# Editing an antibody against a Burkholderiales ferredoxin

Target, ferredoxin from Burkholderiales: MNPAGHEVEVRPQGWRFDARPGESLLRAAARAGIRLPSSCRNGTCRTCLCRLVAGEVAYLVEWPGVSADEKAQGWILPCVAQALAPVAIEAPQATPLPPKPPPSTLLTGARRA

Starting antibody Fv, numbered sequentially along each chain: VH: QVQLQESGPGLVKPSETLSLTCTVSGFSLSKNNSHWVRQAPGKGLEWLGVIYYNEKTKYNTPFTSRLTISVDTSKNQFSLKLSSVTAADTAVYYCARNVNGMFDHWGQGTLVTVSS VL: EIVLTQSPDFQSVTPKEKVTITCRASQSVDKLLHWYQQKPDQSPKLLIKHAKTLESGIPSRFSGSGSGTDFTLTINSLEAEDAATYYCQQSYGSLRTFGQGTKLEIK

Predicted structure:
């Protein structure tokens, strides 16, 4: 139940998580315990590149490292893309994140400001 | 070439249901989000709602009890039903495709008049 | 609901003048603000996407700027064909909204 968020589906695993307005898909996945491929912090290294199967995204940076042809073919950079509507991505390399250390955080899908 | 075309009755009686269909070509409704927007005569654009690629819907707040948007992918069509209409619902109705938050293609619009 | 307020509502302008139209959002929409042109008896036409990027085929006399809550559409050397109503639209929220419109007329 997330009235402000948009559902993101990760294929082929069938995982689902919510992405908030202004939040990258990478950050939203991490908040939900899912690791998407990354080493990209500004959208230039392309490690996070995956295919948008359906839905809408917009970039949080002015010059994402994806060409106009790649965008037309459905390639996106989850590290700097936010969801504008429900989204399905193909990210076969996604894995579960390890649990956080117990002393300071009891988070399951929650964020501390 | 992306095209959208609205069709339906141009005159609807008060308290009845306004029903419109948008026929599309050049893109897939199963991969795109499809919207309805209206414009009362001499007024601005008003967003009504969307049907997403997964067939879930979202409606603008004033319309949540009266508006239904549906899709028939086998016919390349999506539809609008607005129940219990009044004269305030007289408008040009547009269907539009939204790509990455923007309405990049619009139908020609169809005027629907609500009158006795 | 994210309310977009445009200014002015109406402006009478002379060809070759620079025209500035503003759009203010009731809360931040980052750069997810787009501009449309609507000529009489026509459908709206996308002009500017993501605050400042011109849509393909749009003349370079049009430009956009802004981020957050304050946005500007500029026509640097107005032409007679630019007489139209202009709308801003946000895509930050799941509910899309339009500004009330700005009508430009040629003197």
């Amino acid at each position: 139940m997330n009235p402000a968020g948009h559902e993101v589906e990760v294929r082929p695993q069938g995982w689902r998580f919510d992405a908030r307005p202004g939040e990258s898909l990478l950050r939203a996945a991490a908040r939900a315990g899912i690791r998407l491929p990354s080493s990209c912090r500004n959208g230039t290294c392309r490690t996070c590149l995956c295919r948008l199967v359906a839905g809408e995204v917009a970039y949080l940076v002015e010059w994402p490292g994806v060409s106009a042809d790649e965008k037309a073919q459905g390639w996106i950079l989850p590290c700097v893309a936010q969801a504008l509507a429900p989204v399905a991505i193909e990210a076969p390399q996604a894995t579960p994140l390890p649990p956080k250390p117990p002393p300071s955080t009891l988070l399951t899908g929650a964020r501390r400001a | 070439q992306v095209q959208l075309q609205e069709s339906g009755p141009g005159l609807v009686k008060p308290s009845e249901t306004l029903s419109l269909t948008c026929t599309v070509s050049g893109f897939s409704l199963s991969k795109n989000n499809s919207h309805w927007v209206r414009q009362a005569p001499g007024k601005g654009l008003e967003w009504l709602g969307v049907i997403y690629y997964n067939e879930k819907t979202k409606y603008n707040t004033p319309f949540t009890s009266r508006l239904t948007i549906s899709v028939d992918t086998s016919k390349n069509q999506f539809s609008l039903k607005l129940s219990s209409v009044t004269a305030a619902d007289t408008a040009v109705y547009y269907c539009a495709r939204n790509v990455n938050g923007m309405f990049d293609h619009w139908g020609q619009g169809t005027l629907v008049t609500v009158s006795s | 609901e994210i309310v977009l307020t445009q200014s002015p509502d109406f402006q009478s302008v002379t060809p070759k003048e620079k025209v500035t139209i503003t759009c203010r959002a009731s809360q931040s929409v980052d750069k997810l603000l787009h501009w449309y042109q609507q000529k009489p008896d026509q459908s709206p036409k996308l002009l500017i996407k993501h605050a400042k990027t011109l849509e393909s085929g749009i003349p370079s006399r049009f430009s956009g700027s802004g981020s957050g809550t304050d946005f500007t559409l500029t026509i640097n050397s107005l032409e007679a064909e630019d007489a139209a109503t202009y709308y801003c639209q946000q895509s930050y929220g799941s509910l899309r909204t339009f500004g009330q419109g700005t009508k430009l007329e040629i003197k």

All structures and outcomes here come from computed predictions, not from measurements.

## The heavy chain around target Ala54 to Glu56

Problem: The first edit to the starting design is heavy Tyr53→Thr. This CDR-H2 tyrosine lies against target Ala54, Gly55, Pro86, Val87 and Ala88. Is predicted binding gained or reduced?

Solution: Greatly reduced, so the starting sequence remains the working design. The variant has no reliable modelled pose. Threonine is probably too short to cover the largely nonpolar patch that the ring spans.

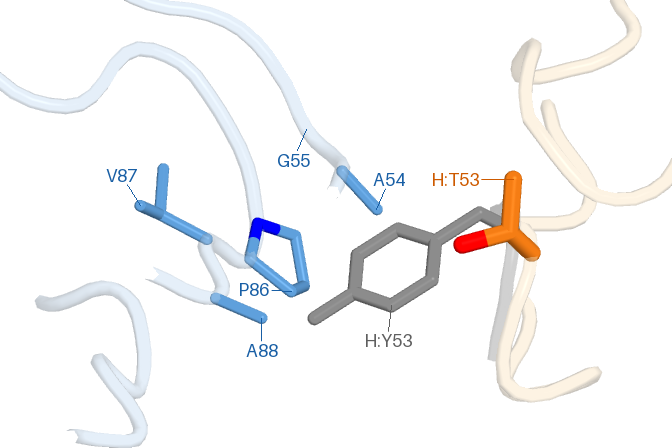
Heavy Tyr53→Thr laid onto the earlier pose, with the old side chain gray, the new one orange, and target Ala54, Gly55, Pro86, Val87 and Ala88 blue. Here and below, any dashes link polar atoms that lie close in one sampled model; the discussion ignores those that don't recur across predictions.

Problem: Heavy Asn98, in CDR-H3, rests against Glu56 in a target loop. Does the heavy Asn98→Tyr variant lose or gain predicted affinity?

Solution: It is predicted to lose a great deal, and Asn98 stays. No dependable complex emerges. A likely reason is that the space beside target Glu56 cannot hold an aromatic ring.

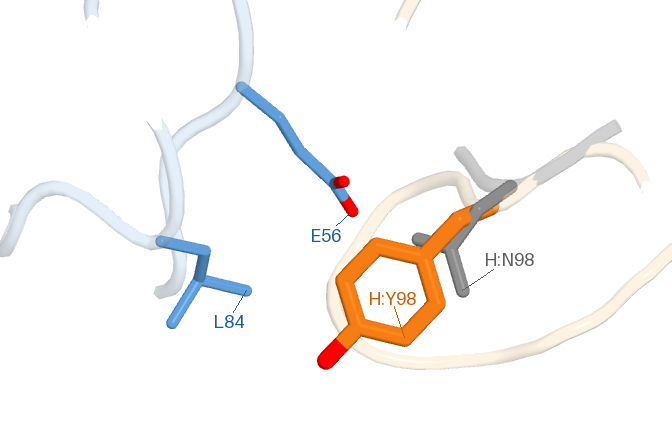
Heavy Asn98→Tyr with target Glu56 and Leu84.

Problem: Suppose the budget covers only variants expected to improve binding. Does heavy Asn98→Ser, replacing the same asparagine against target Glu56, qualify?

Solution: It qualifies; predicted binding goes up, and this becomes the working design. Ser98 forms a hydrogen bond to target Glu56. Its short side chain seems to place a hydroxyl where the carboxylate can accept a bond without crowding.

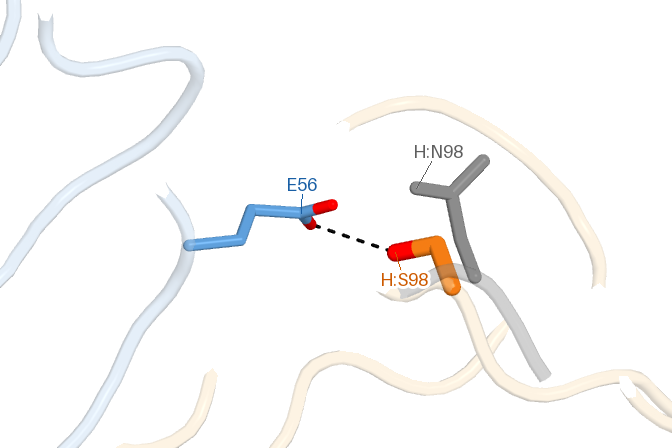
Heavy Asn98→Ser with target Glu56.

## Heavy and light loops across the site

Problem: Heavy Asn33 in CDR-H1 hydrogen-bonds to target Glu56, and light Tyr92 in CDR-L3 leans on target Pro21. Evaluate heavy Asn33→Ser with light Tyr92→Leu: better predicted binder, worse, or equivalent?

Solution: A better predicted binder, and both edits carry forward. Heavy Ser33 keeps the bond to Glu56, while light Leu92 only grazes target Pro21 and Gln82.

Elsewhere, heavy Asn54 settles against target Pro86, and light Arg96 recovers the salt bridge to target Glu56 seen in the starting design. Heavy Tyr53 loses its contact with target Gly55 and a hydrogen bond to the target Val87 backbone, and light Leu32 eases off target Leu84. The smaller serine may improve the fit around Glu56, but this variant alone cannot separate the edits.

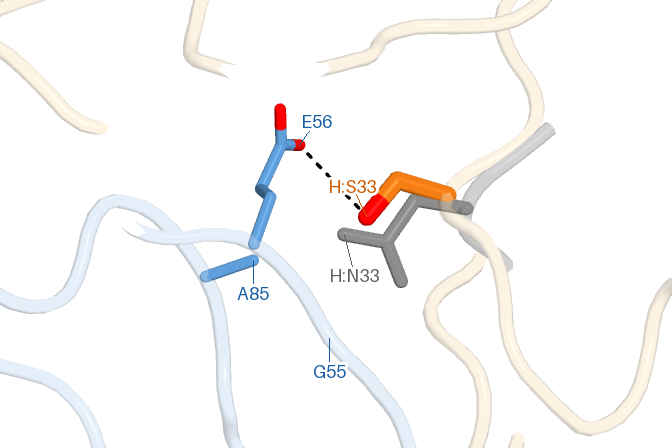
Heavy Asn33→Ser with target Gly55, Glu56 and Ala85.

Problem: Heavy Lys58 in CDR-H2 just reaches target Pro3, and light Lys31 in CDR-L1 hydrogen-bonds to the backbone of target Val61. Is predicted binding gained or reduced with heavy Lys58→Trp plus light Lys31→Trp?

Solution: Sharply reduced, and both lysines stay. The antibody can no longer be placed with confidence. Bulky rings may fit poorly where flexible, charged side chains sit, and the backbone bond may be lost. Either edit could be responsible.

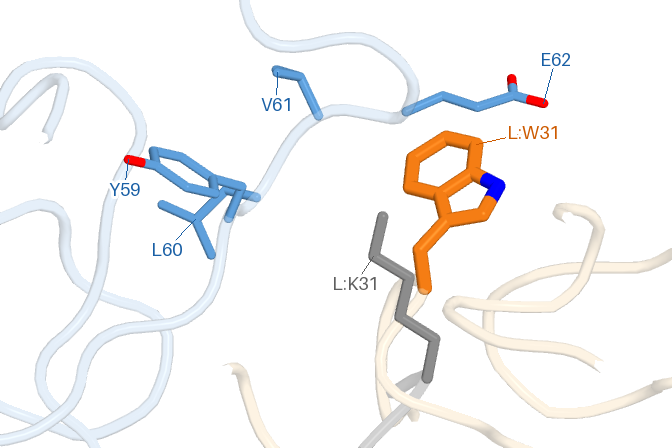
Light Lys31→Trp with target Tyr59, Leu60, Val61 and Glu62.

Problem: Light Leu92 brushes target Pro21 and Gln82. Does the reversal, light Leu92→Tyr, lose or gain predicted affinity relative to the working design?

Solution: Neither; predicted affinity is about the same, and Leu92 stays. Tyrosine again lies against target Pro21, but that contact appears to add little. This points to heavy Asn33→Ser as the source of the earlier paired gain.

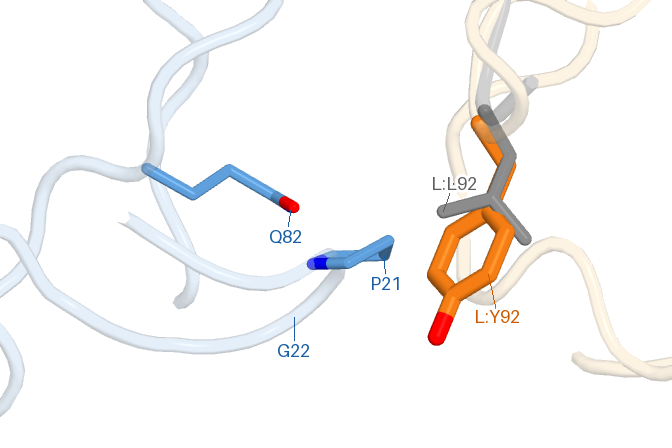
Light Leu92→Tyr with target Pro21, Gly22 and Gln82.

## CDR-H2 and the surface around target Pro86

Problem: Heavy Ser30 in CDR-H1 skims target Ala54, and heavy Asn54 in CDR-H2 sits against target Pro86. If only predicted improvements are worth making, does heavy Ser30→Tyr with heavy Asn54→Val qualify?

Solution: It doesn't; predicted binding falls steeply, and neither edit is kept. The pose is too uncertain to show new contacts. Tyrosine may crowd the edge of the site, or the branched valine may distort CDR-H2.

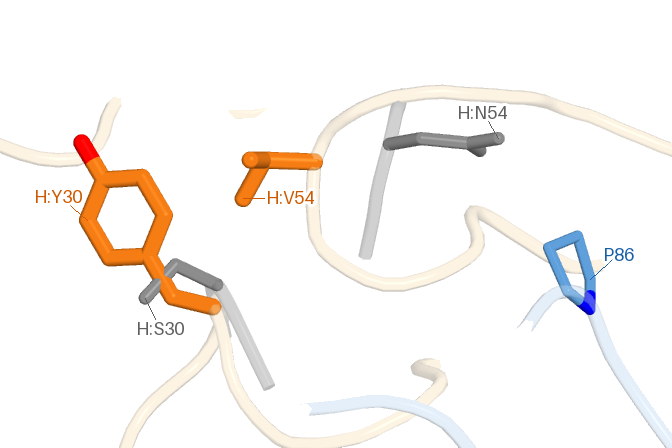
Heavy Ser30→Tyr and Asn54→Val laid onto the earlier pose, with target Pro86.

Problem: Heavy Asn54 contacts target Pro86, while light Leu32 in CDR-L1 lightly touches target Ala58, Gln82 and Leu84. Evaluate heavy Asn54→Ile with light Leu32→Tyr: better, worse, or equivalent?

Solution: A far worse predicted binder, so the working design stands. No trustworthy pose is found. Isoleucine branches near the backbone as valine does, and tyrosine needs more room than leucine, so either could disturb the fit.

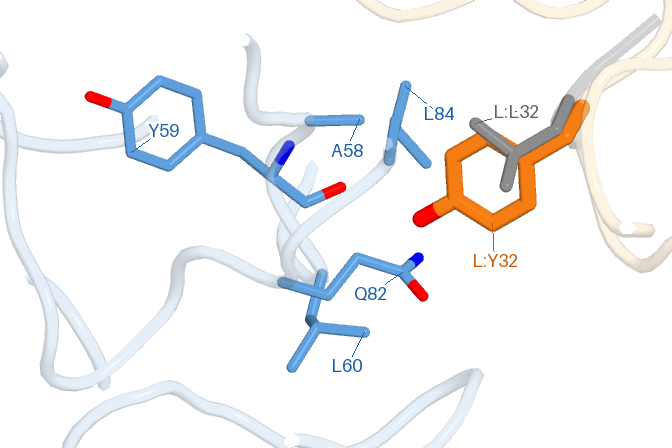
Light Leu32→Tyr laid onto the earlier pose, with target Ala58, Tyr59, Leu60, Gln82 and Leu84.

Problem: Heavy Tyr53 now covers target Ala54, Pro86 and Val87. Is predicted binding gained or reduced with heavy Tyr53→Phe?

Solution: Neither; the prediction is essentially unchanged, and Tyr53 stays. Phenylalanine covers the same residues, along with target Gly55 and Ala88. Set beside the threonine variant, this suggests that the ring matters on this nonpolar surface and that its hydroxyl is dispensable.

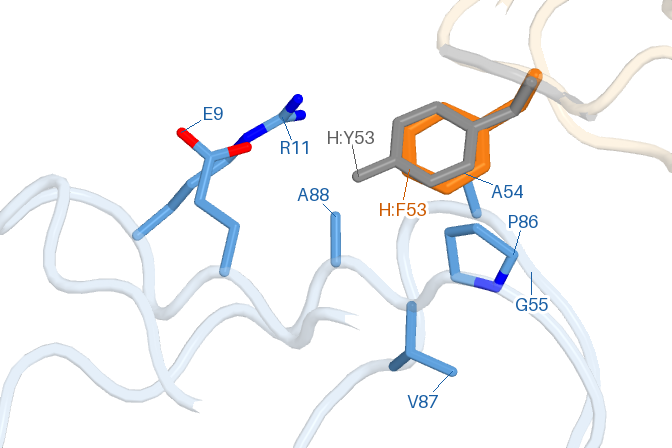
Heavy Tyr53→Phe with target Ala54, Gly55, Pro86, Val87 and Ala88.

Problem: Heavy Asn54 rests on target Pro86, and heavy Lys58 has only a glancing contact with target Pro3. Does the variant with heavy Asn54→Trp and Lys58→Leu lose or gain predicted affinity?

Solution: It is predicted to lose heavily and is set aside. Its placement on the target is unresolved. Tryptophan may be too large beside Pro86, although removing the lysine could also contribute.

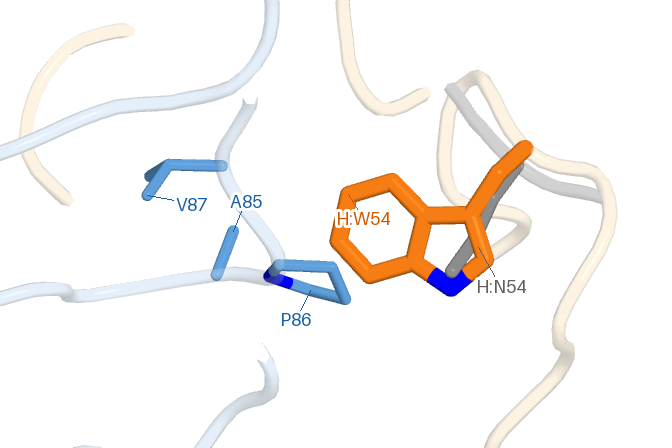
Heavy Asn54→Trp laid onto the earlier pose, with target Ala85, Pro86 and Val87.

Problem: In CDR-H2, heavy Tyr52 presses on target Ala85 and Pro86, and heavy Tyr53 on target Ala54, Pro86 and Val87. Does heavy Tyr52→Gly with Tyr53→Phe earn a place in a budget reserved for improvements?

Solution: It doesn't; expected binding drops a long way, and both tyrosines remain. No convincing complex is modelled. Because Phe53 alone is tolerated, glycine is the likely cause: it removes the ring that covers the target loop and may loosen CDR-H2.

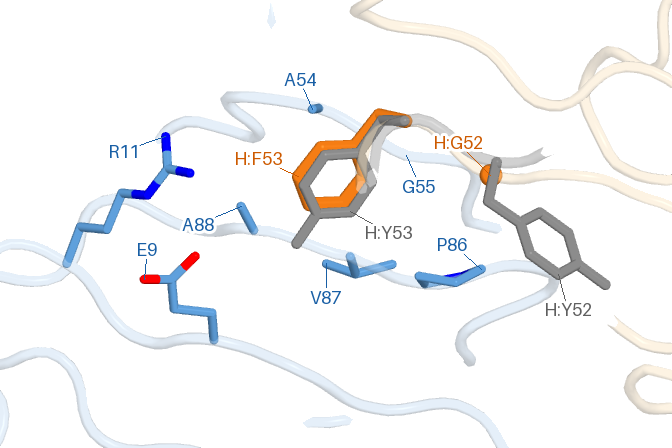
Heavy Tyr52→Gly and Tyr53→Phe with target Ala54, Gly55, Pro86, Val87 and Ala88.

Problem: Heavy Asn54 touches target Pro86, whereas heavy Lys56, also in CDR-H2, has no consistent target contact. Evaluate heavy Asn54→Trp with Lys56→Glu: better, worse, or equivalent?

Solution: A much worse predicted binder, and neither edit carries forward. Again there is no reliable pose. Every variant replacing heavy Asn54 so far fares badly, which suggests that hydrophobic side chains suit this spot poorly. Each carries another edit, however, and here the charge reversal could matter too.

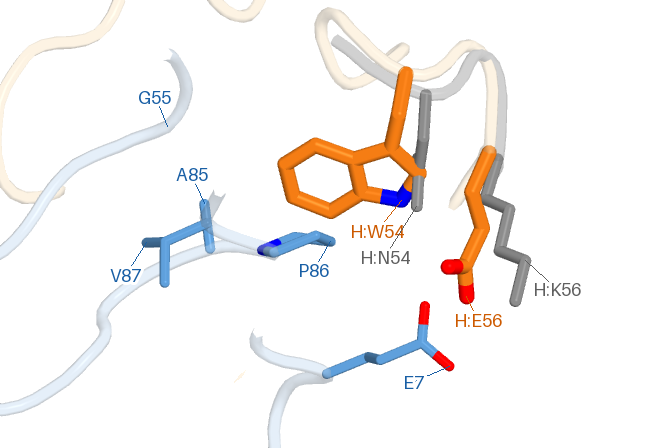
Heavy Asn54→Trp and Lys56→Glu laid onto the earlier pose, with target Glu7, Gly55, Ala85, Pro86 and Val87.

## The polar centre and the neighbouring rings

Problem: Heavy Ser98 hydrogen-bonds to target Glu56. Relative to the working design, does heavy Ser98→Tyr lose or gain predicted affinity?

Solution: The predicted loss is large, so Ser98 stays. As with the earlier tyrosine here, the pose is uncertain. Both serine and tyrosine carry a hydroxyl, but only the small one appears to fit beside the glutamate.

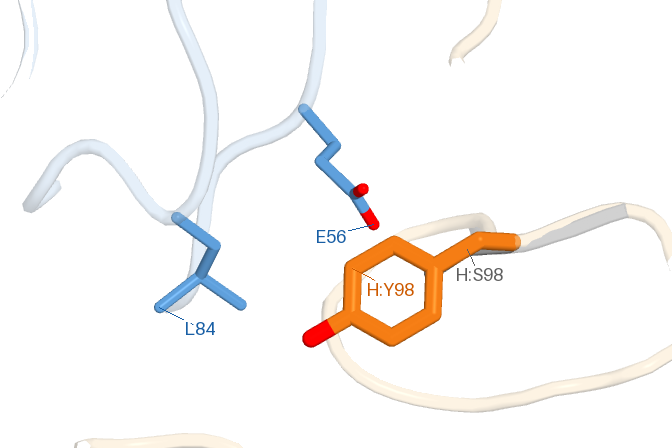
Heavy Ser98→Tyr laid onto the earlier pose, with target Glu56 and Leu84.

Problem: Heavy Tyr52 lies on target Ala85 and Pro86, and heavy Tyr53 on target Ala54, Pro86 and Val87. With funds only for improvements, does heavy Tyr52→Leu plus Tyr53→Trp qualify?

Solution: It doesn't; computed binding goes far down, and the working design is unchanged. New contacts cannot be assigned with confidence. Both replacements are hydrophobic, so shape probably matters: leucine may cover too little, or tryptophan may take too much room.

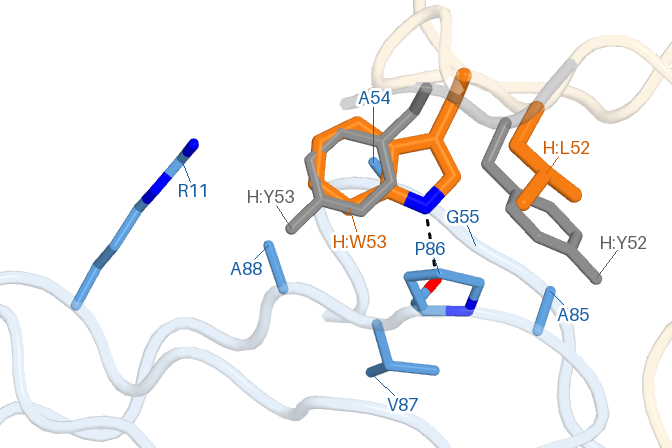
Heavy Tyr52→Leu and Tyr53→Trp with target Ala54, Ala85, Pro86 and Val87.

## The rim of the interface

Problem: Light Asp30, in CDR-L1, makes no lasting contact with the target. Is predicted binding gained or reduced with light Asp30→Gln?

Solution: Predicted binding is gained, and the edit joins the working design. Gln30 hydrogen-bonds to Gln82 on a target strand. Glutamine is longer than aspartate and can both donate and accept hydrogen bonds, which probably lets it engage this partner. Removing the negative charge may also help.

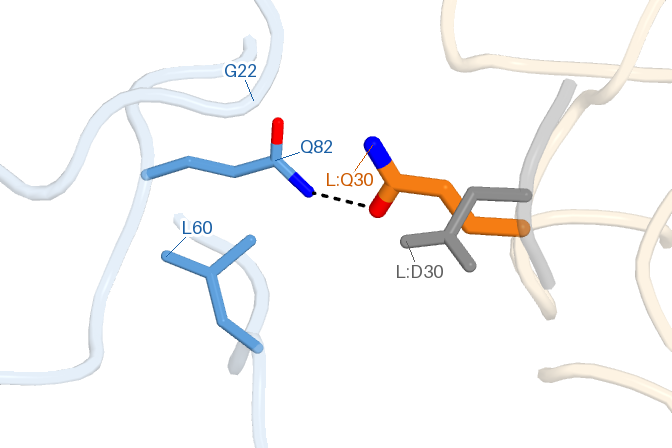
Light Asp30→Gln with target Gly22, Leu60 and Gln82.

Problem: Heavy Thr57, in CDR-H2, has no regular partner on the target. Evaluate heavy Thr57→Leu: better, worse, or equivalent?

Solution: About equivalent in predicted binding, so Thr57 stays. Leucine finds no regular partner either, which probably explains the lack of effect.

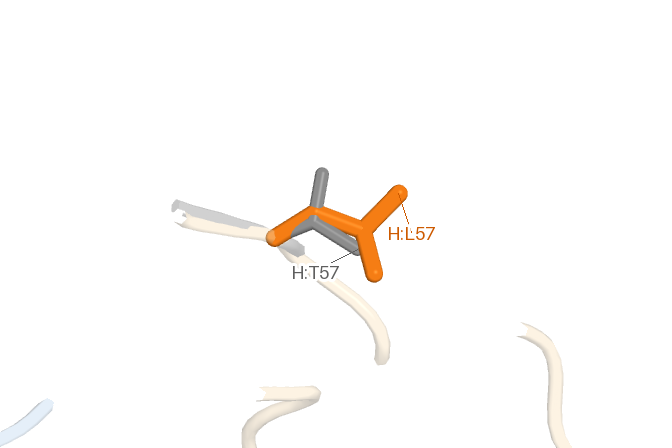
Heavy Thr57→Leu, with no target residue close enough to be drawn.

## The whole interface

The best design carries heavy Asn33→Ser and Asn98→Ser with light Asp30→Gln and Tyr92→Leu. It is predicted to bind far better than the starting design, and its interface is modelled with confidence.

Final design: VH: QVQLQESGPGLVKPSETLSLTCTVSGFSLSKNSSHWVRQAPGKGLEWLGVIYYNEKTKYNTPFTSRLTISVDTSKNQFSLKLSSVTAADTAVYYCARSVNGMFDHWGQGTLVTVSS VL: EIVLTQSPDFQSVTPKEKVTITCRASQSVQKLLHWYQQKPDQSPKLLIKHAKTLESGIPSRFSGSGSGTDFTLTINSLEAEDAATYYCQQSLGSLRTFGQGTKLEIK

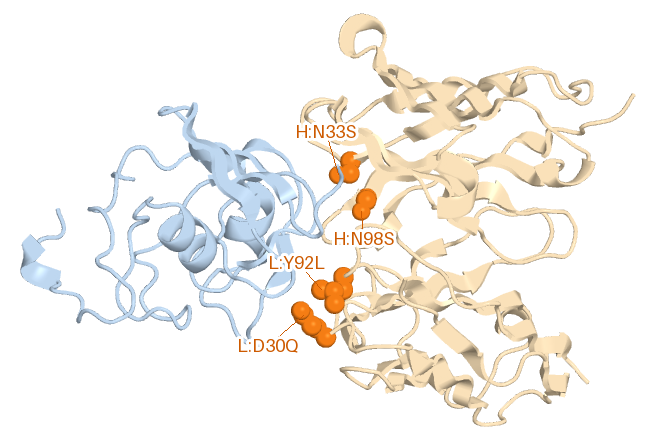
The final complex, with the target pale blue, the binder pale orange and the side chains that differ from the start as orange spheres.

The predictions favor a binder that surrounds target Glu56 with hydrogen-bond donors. Small serines suit heavy positions 33 and 98, joined by the backbones of heavy Asn100 and Gly101 and a salt bridge from light Arg96.

On the adjacent nonpolar surface, target Ala54 and Ala85 to Ala88, they favor aromatic rings: tyrosine at heavy 52, and tyrosine or phenylalanine at heavy 53. Asparagine is the safest choice at heavy 54, although the evidence for positions 52 and 54 comes only from paired edits.

At the rim, they favor glutamine at light 30 to reach target Gln82. The final model also pairs light Lys52 with target Glu62, sets light Leu32 against target Ala58, and joins the backbones of heavy Lys31 and target Gly55, though no variant isolates these contacts. Light 92 accepts leucine or tyrosine, and heavy 57 threonine or leucine.

The predictions argue against a bulky ring at heavy 98 and against removing the rings at heavy 52 or 53. Less certainly, they also discourage hydrophobic replacements at heavy 54 and 58, and large aromatics at heavy 30 or light 31 and 32.